Researcher: The target is a DUF3077 domain-containing protein from Pseudomonas, possibly just one domain of it: MYKVTPNPPNDPNLALDQAQPPSSSLFSVTDDASSEMLIANSYETFSSVTALLLDLSDELTGKQRDVALAIHQLSELSVLLVDKLMARESASTVS

The starting design is an 87-residue minibinder: NISEKEKKELIKELEKELKKLEKLEKKIKKQPGKGSKAMKELMKLIEINKLMVKMMKALVKMINSNNSKDFEEPIKMLEKAKKLLNQ

Modelled complex:
Amino acid sequence: MYKVTPNPPNDPNLALDQAQPPSSSLFSVTDDASSEMLIANSYETFSSVTALLLDLSDELTGKQRDVALAIHQLSELSVLLVDKLMARESASTVS
Amino acid sequence: NISEKEKKELIKELEKELKKLEKLEKKIKKQPGKGSKAMKELMKLIEINKLMVKMMKALVKMINSNNSKDFEEPIKMLEKAKKLLNQ
């Protein structure tokens, strides 16, 4: 009796690396699932870049600030574009 | 009015973001779907973000510099980023 192992370790902490389990019983891992994770992670990273570039622009003055704000505007566009990509790819997996 | 210590910290933050972008780039290149339209679009956006981080690094290194020629490199990078967006 005392040699019987405890209840099986169904500790959710052991599954921390499963950030995207096979969603909703599809039983297949496709490039779309991995692609959606990469798109989402890119959105988060581009959003971080956008926030950092804006914060840095506030540290600058004159022409340096003008250039930094132009760079920040491009970063905002990149966030918009990856957001549109994310929405488009999510819709194509639902049909 | 930014100290050299503050400049180094800002550059370190920019390098951290650049490393995240490089990791995303590597992951895309390894996946089987890397040739898809969506992944090609994402790679282009990652490359643009890498350019923006590098442009900002150049600007931060110029803080407290009086050399106006230093703006030529960031401006060239900005034009490159705009061209990539138009593809």

Where do they meet?

Modeller: All structures and outcomes here are computed predictions, so real binding may differ. The binder's three helices lie against a largely helical site. Helix 2 covers a hydrophobic strip including target Ile39, Phe46, Leu56 and Ile71, with helices 1 and 3 on either side. Each trial alters the parent sequence, the best design so far, and only improvements are carried forward.

Researcher: Binder Leu21 touches target Thr45 and Phe46, and binder Leu45 touches target Phe46, Leu81 and Val82. Would p.Leu21Ala with p.Leu45Ile be a gain or a loss for binding?

Modeller: A large predicted loss. Ile45 keeps those neighbours and adds target Ser78, but Ala21 has no stable contact and the binder shifts. Reduced cover around target Phe46 may be responsible, though the mutations' effects can't be separated.

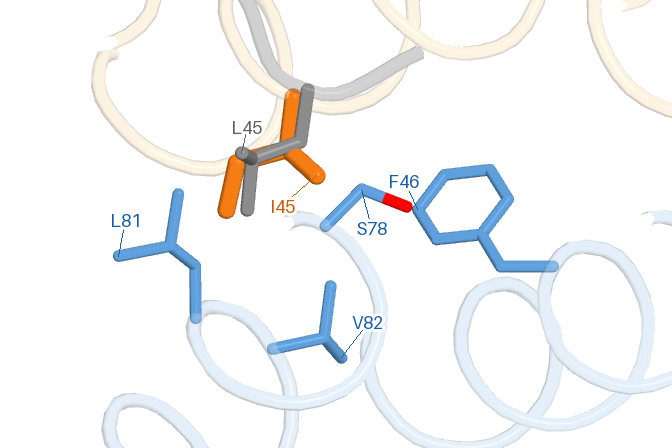
Binder p.Leu45Ile beside target Phe46, Ser78, Leu81 and Val82, with the old side chain gray, the new one orange and target residues blue. In every panel, a dashed line is a polar contact in that particular model; some don't hold up in repeat predictions, and the text doesn't count them.

Researcher: In helix 2, Glu41 forms a salt bridge with target Arg88, Leu45 meets target Phe46, and Leu59 meets target Val67 and Ala68. How do p.Glu41Asp, p.Leu45Gln and p.Leu59Tyr alter recognition?

Modeller: Predicted recognition worsens greatly. Asp41 now lies by target Leu56, Gln45 by target Leu53, and Tyr59 hydrogen-bonds to target Ser35 at the opposite end of the site. Such different partners suggest that the original fit is no longer favored.

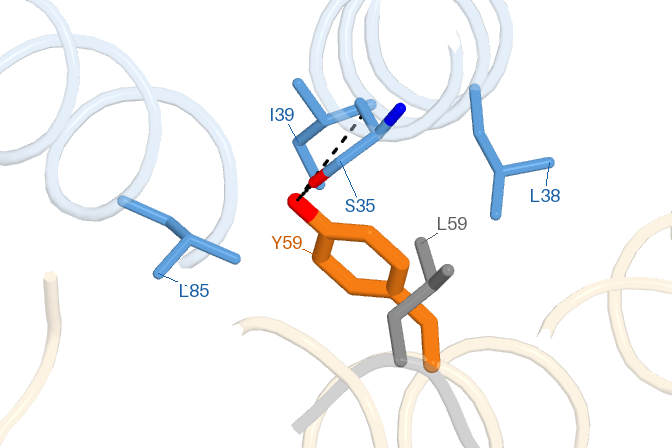
Binder p.Leu59Tyr near target Ser35, Leu38 and Ile39, with the old binder overlaid on the new pose.

Researcher: Binder Lys20 rests against target Thr45, and loop residue Pro32 against target Asp31. Suppose p.Lys20Phe and p.Pro32Ile were present. Would this be a poorer binder?

Modeller: Yes, a much poorer one in the prediction. Phe20 only grazes target Thr45, and Ile32 finds no lasting partner. Losing proline's rigidity may unsettle the loop, but the contacts alone don't explain so large a drop.

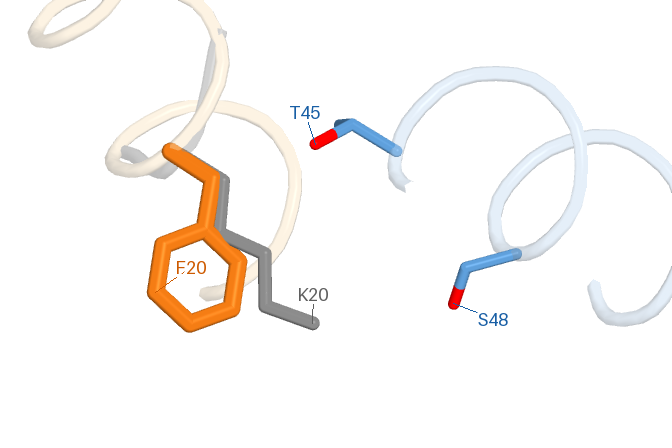
Binder p.Lys20Phe beside target Thr45 and Ser48.

Researcher: Met55 in helix 2 touches target Ile71. Is p.Met55Ala something I'd regret ordering?

Modeller: Probably; predicted binding gets far worse. The binder can't be placed reliably, so its new contacts are unknown. This mutation stands alone, which suggests that methionine fills an important space that alanine's methyl group cannot.

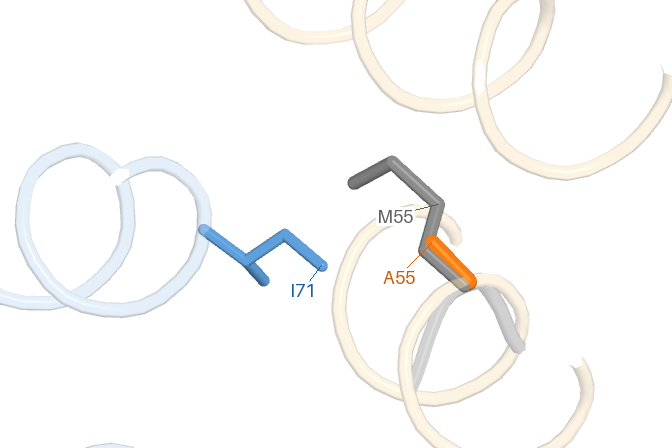
Binder p.Met55Ala beside target Ile71, with the variant overlaid on the parent's pose.

Researcher: Ala38, early in helix 2, touches target Glu89. Would p.Ala38Met be a gain or a loss?

Modeller: A predicted gain, and it enters the parent sequence. Met38 reaches target Ile39 and Arg88 as well as Glu89. The binder shifts, bringing its Ile28 onto target Leu38 and its Glu41 onto target Leu85. The longer, flexible side chain probably fills spare room at this end.

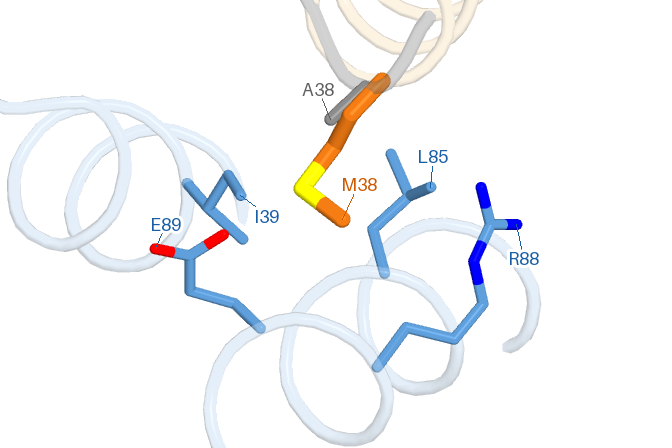
Binder p.Ala38Met among target Ile39, Leu85, Arg88 and Glu89.

Researcher: Binder Leu24 contacts target Asn41 and Ser42, while binder Leu42 sits among target Leu38, Ile39 and Leu85. What do p.Leu24His and p.Leu42Ile do to recognition?

Modeller: It is expected to worsen sharply, and no dependable arrangement emerges. Histidine is more polar than leucine, and isoleucine branches closer to the backbone, so either could spoil the packing.

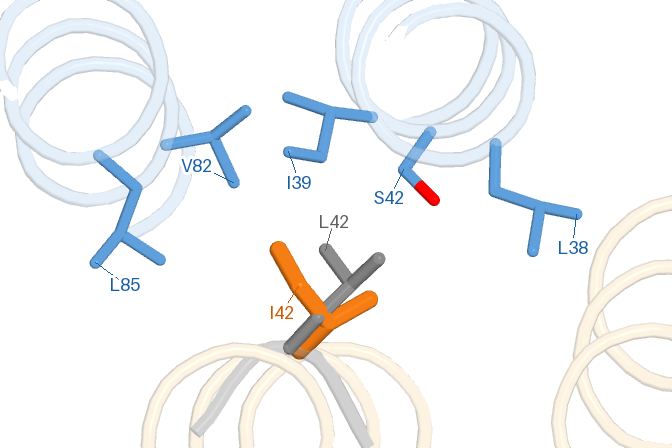
Binder p.Leu42Ile among target Leu38, Ile39, Ser42 and Leu85.

Researcher: Binder Leu59 now touches target Leu60, Val67 and Ala68, and Phe71 in helix 3 lies along target Lys63 and Gln64. Would p.Leu59Ile with p.Phe71Tyr make a poorer binder?

Modeller: Yes, a poorer one as modelled. Tyr71 keeps both neighbours, while Ile59 loses target Ala68. That hints that shape matters at binder position 59, although tyrosine's added hydroxyl could also carry a cost.

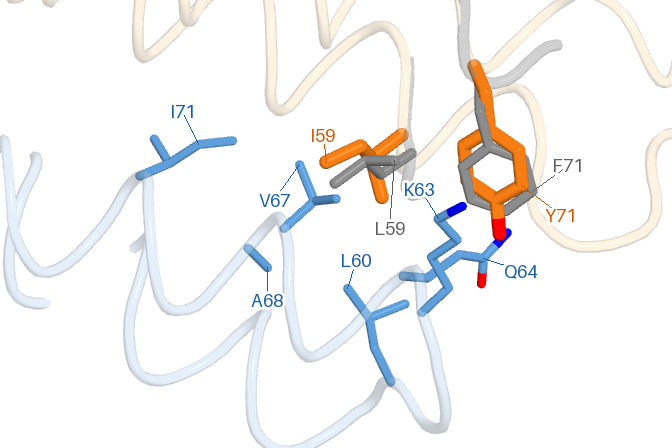
Binder p.Leu59Ile and p.Phe71Tyr near target Leu60, Lys63, Gln64, Val67 and Ala68.

Researcher: Binder Glu17 touches target Val49, the backbone of binder Met62 hydrogen-bonds to target Gln64, and binder Phe71 rests on that same glutamine. Would I regret ordering p.Glu17Tyr, p.Met62His and p.Phe71Thr?

Modeller: Probably; computed binding falls steeply, with no trustworthy placement. Threonine may be too small to replace the phenyl ring, but any of the three could contribute.

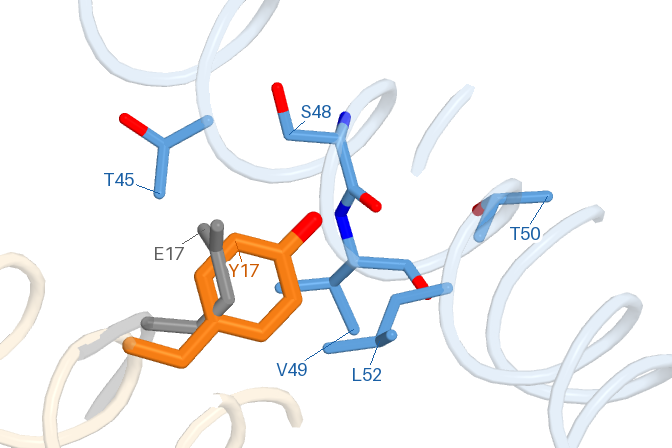
Binder p.Glu17Tyr near target Thr45, Ser48, Val49 and Leu52, with the variant overlaid on the parent's pose.

Researcher: Leu10 in helix 1 touches target Leu56, and Leu78 in helix 3 touches target Ala70, Ile71 and Leu74. Are p.Leu10Arg and p.Leu78Phe a gain or a loss?

Modeller: A gain in predicted binding, so both join the parent sequence. Arg10 still touches target Leu56 and adds a salt bridge to target Glu59, while Phe78 sets a larger ring on the same hydrophobic patch. Charge pairing, fuller packing or both may help.

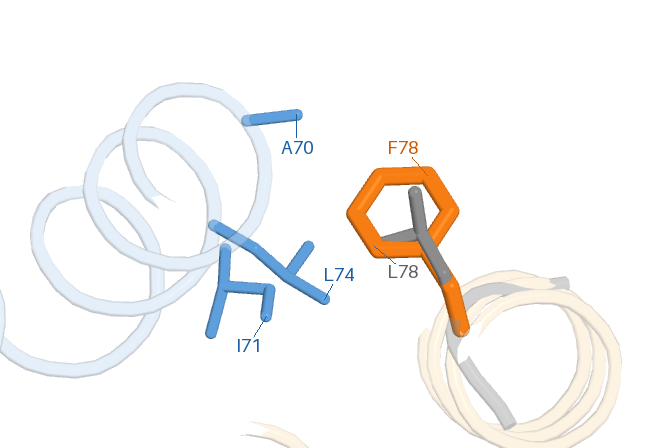
Binder p.Leu78Phe against target Ala70, Ile71 and Leu74.

Researcher: Binder Glu17 meets target Val49, Glu41 pairs with target Arg88, and Leu42 nestles by target Leu38, Ile39, Ser42 and Leu85. How do p.Glu17Asp, p.Glu41His and p.Leu42Ile affect recognition?

Modeller: Modelled recognition is far worse, and the binder's position becomes uncertain. Histidine lacks the negative charge that pairs with arginine. Ile42 also appears in another large loss, which casts suspicion on it without isolating it.

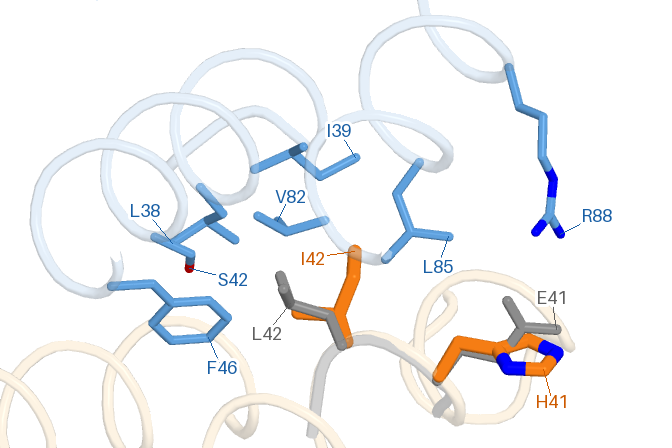
Binder p.Leu42Ile and p.Glu41His near target Leu38, Ile39, Leu85 and Arg88, with the variant overlaid on the parent's pose.

Researcher: Binder Ile2 brushes target Glu59, Lys27 touches target Leu38, and binder Ile48 has no regular partner. Suppose p.Ile2Met, p.Lys27Gln and p.Ile48Val were present. Would binding be poorer?

Modeller: No, it is predicted to be better, and all three are kept. Met2 settles against target Glu59, Gln27 stays on target Leu38, and Val48 remains out of steady contact. In helix 2, Met56 gains target Leu52, while Leu59 and Val60 gain target Leu56. Binder Arg10, Glu13 and Leu14 give up contacts with those leucines. The benefit may come from this transfer between helices, with no single mutation clearly responsible.

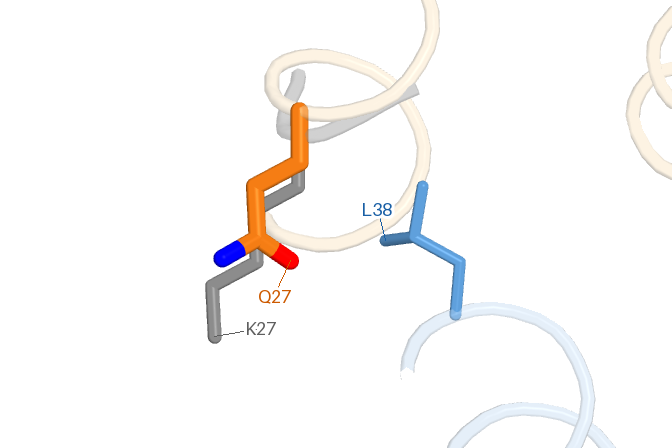
Binder p.Lys27Gln beside target Leu38.

Researcher: Binder Lys20 now only skims target Thr45, and Phe71 touches target Lys63, Gln64 and Val67. Would I regret p.Lys20Leu with p.Phe71Leu?

Modeller: Not really; expected binding is about the same, and the parent sequence stays. Both leucines keep the earlier contacts, suggesting that binder position 71 can manage without an aromatic ring if it retains hydrophobic bulk.

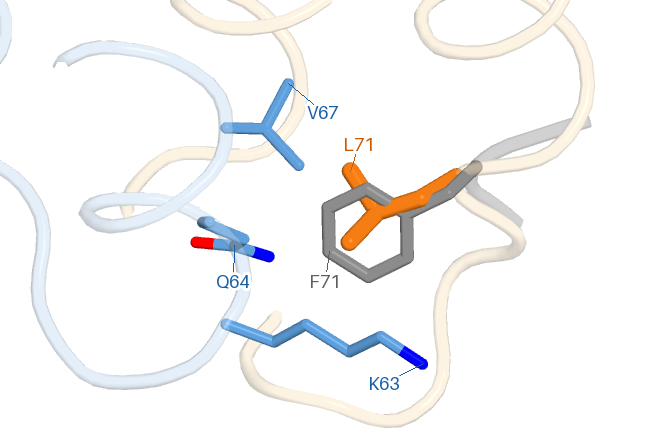
Binder p.Phe71Leu beside target Lys63, Gln64 and Val67.

Researcher: Binder Leu45 contacts target Phe46, Ser78, Leu81 and Val82, and binder Leu59 contacts target Leu56, Leu60, Val67 and Ala68. Would p.Leu45Ala with p.Leu59Gln be a gain or a loss?

Modeller: A predicted loss. Ala45 retains only target Phe46, and Gln59 only target Val67. Helix 1 regains target Leu52 and Leu56, but that apparently can't offset shortening one leucine and making the other polar.

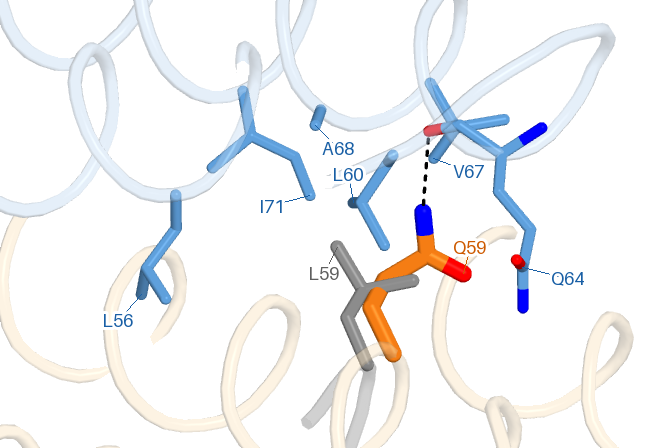
Binder p.Leu59Gln among target Leu56, Leu60, Val67 and Ala68.

Researcher: Binder Glu17 lightly touches target Thr45, Ser48, Val49 and Leu52, while Ser65 in a binder loop has no stable contact. How do p.Glu17Leu and p.Ser65Arg alter recognition?

Modeller: Predicted recognition is essentially unchanged, so neither is kept. Leu17 rests on target Ser48 and Val49, and Arg65 grazes target Gln64. These contacts may be too peripheral to add much.

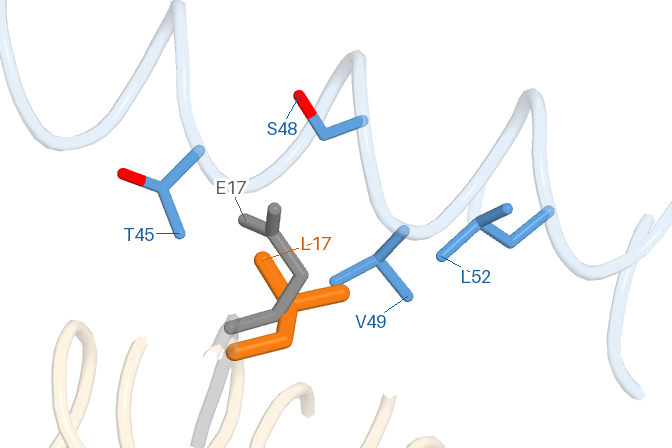
Binder p.Glu17Leu near target Thr45, Ser48, Val49 and Leu52.

Researcher: Ala81 in helix 3 just reaches target Leu74. With p.Ala81Ser, would the binder be poorer?

Modeller: No, about as good in the prediction, and the parent sequence stands. Ser81 makes the same faint contact, so a small hydroxyl seems tolerated. Contacts gained elsewhere, including binder Leu85 on target Leu77, bring no evident benefit.

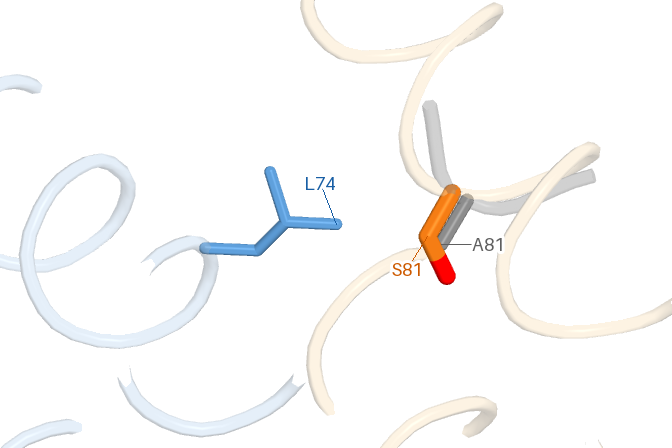
Binder p.Ala81Ser beside target Leu74.

Researcher: Binder Leu42 touches target Leu38, Ile39 and Leu85, and binder Val53 touches target Val49. Are p.Leu42Phe and p.Val53Trp an order I'd regret?

Modeller: Probably; modelled binding gets much worse. Phe42 meets target Ile39 and Ser42 but loses both leucines, and Trp53 holds no steady contact. The salt bridge from binder Glu41 to target Arg88 goes, as does binder Ile46's contact with target Phe46. The rings are likely too bulky for this closely fitted face.

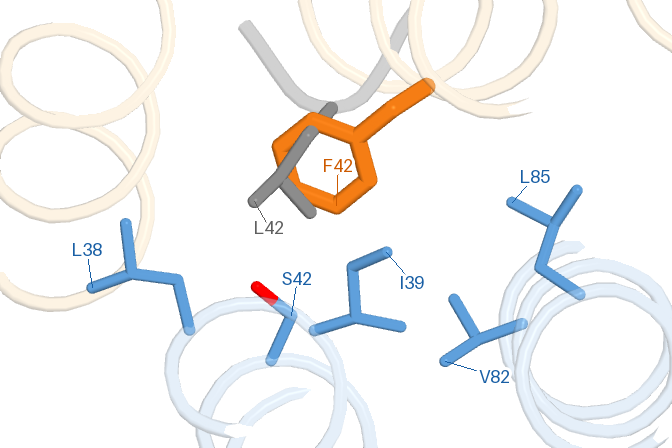
Binder p.Leu42Phe among target Leu38, Ile39, Ser42 and Leu85.

Researcher: Binder Glu17 skims the surface around target Val49, and Phe78 covers target Ala70, Ile71 and Leu74. Would p.Glu17Arg with p.Phe78Arg be a gain or a loss?

Modeller: A computed loss. Arg17 makes a salt bridge with target Glu44 and hydrogen bonds to target Thr45 and Ser48, but Arg78 leaves its patch for target Asp66. Uncovering that hydrophobic surface plausibly costs more than the new polar contacts return.

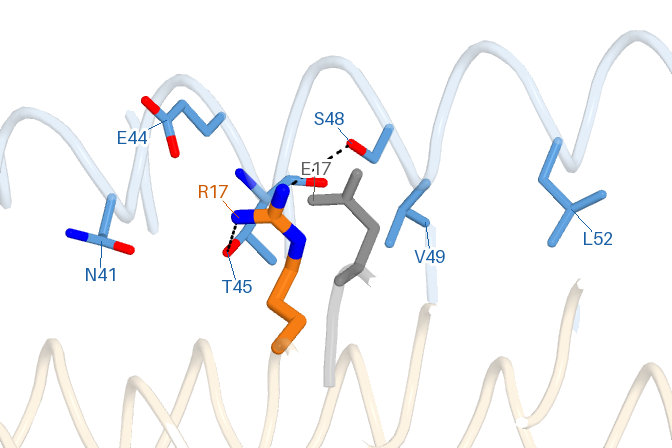
Binder p.Glu17Arg near target Glu44, Thr45, Ser48 and Val49.

Researcher: Binder Leu21 touches target Thr45 and Phe46, and binder Ile46 meets that same ring. How do p.Leu21Val and p.Ile46Val change recognition?

Modeller: It worsens in the prediction. Val21 scarcely reaches target Thr45, Val46 only brushes target Ser42 and Phe46, and binder Asn49 loses its hydrogen bond to target Ser78. The valines seem too short to enclose the ring, echoing the trial with Ala21.

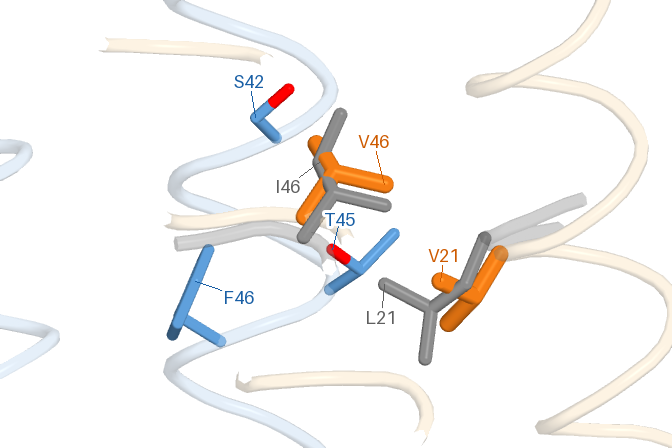
Binder p.Leu21Val and p.Ile46Val beside target Ser42, Thr45 and Phe46.

Researcher: Which design is best overall?

Modeller: The one carrying p.Ile2Met, p.Leu10Arg, p.Lys27Gln, p.Ala38Met, p.Ile48Val and p.Leu78Phe: NMSEKEKKERIKELEKELKKLEKLEKQIKKQPGKGSKMMKELMKLIEVNKLMVKMMKALVKMINSNNSKDFEEPIKMFEKAKKLLNQ

It is predicted to bind far better than the starting design, with a confidently modelled interface. In this complex, binder Arg10 pairs with target Asp55 instead of Glu59.

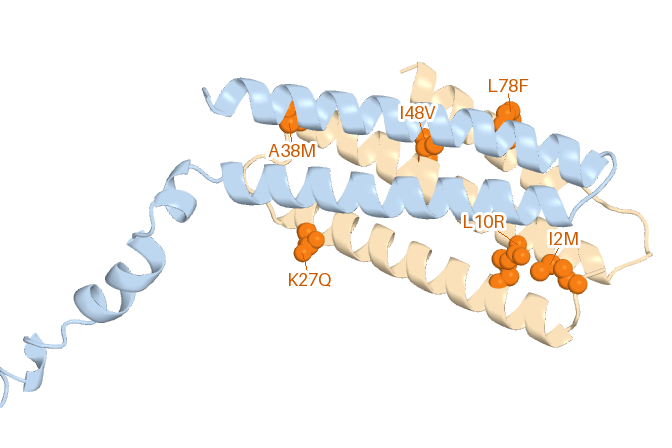
The whole final complex, with the target pale blue, the binder pale orange and side chains that differ from the start as orange spheres.

Researcher: What does this target want from a binder?

Modeller: The predictions favor a closely fitted hydrophobic face on helix 2. The clearest evidence, from single mutations, supports methionine over alanine at binder position 38, by target Ile39, and at position 55, by target Ile71. Combined mutations suggest keeping binder Leu42, Leu45 and Leu59, with binder Leu21 and Ile46 long enough to reach target Phe46. On helix 3, they favor a large hydrophobic residue such as Phe78, and either phenylalanine or leucine at position 71.

The favored design also pairs binder Glu41 with target Arg88, binder Asn49 with target Ser78, and binder Arg10 with an acidic target residue, although none of these is tested alone. Extra contacts from binder position 17 show no clear return.

The predictions argue against shrinking the core side chains, making them polar, swapping their leucines for isoleucine, or crowding binder positions 42 and 53 with aromatic rings.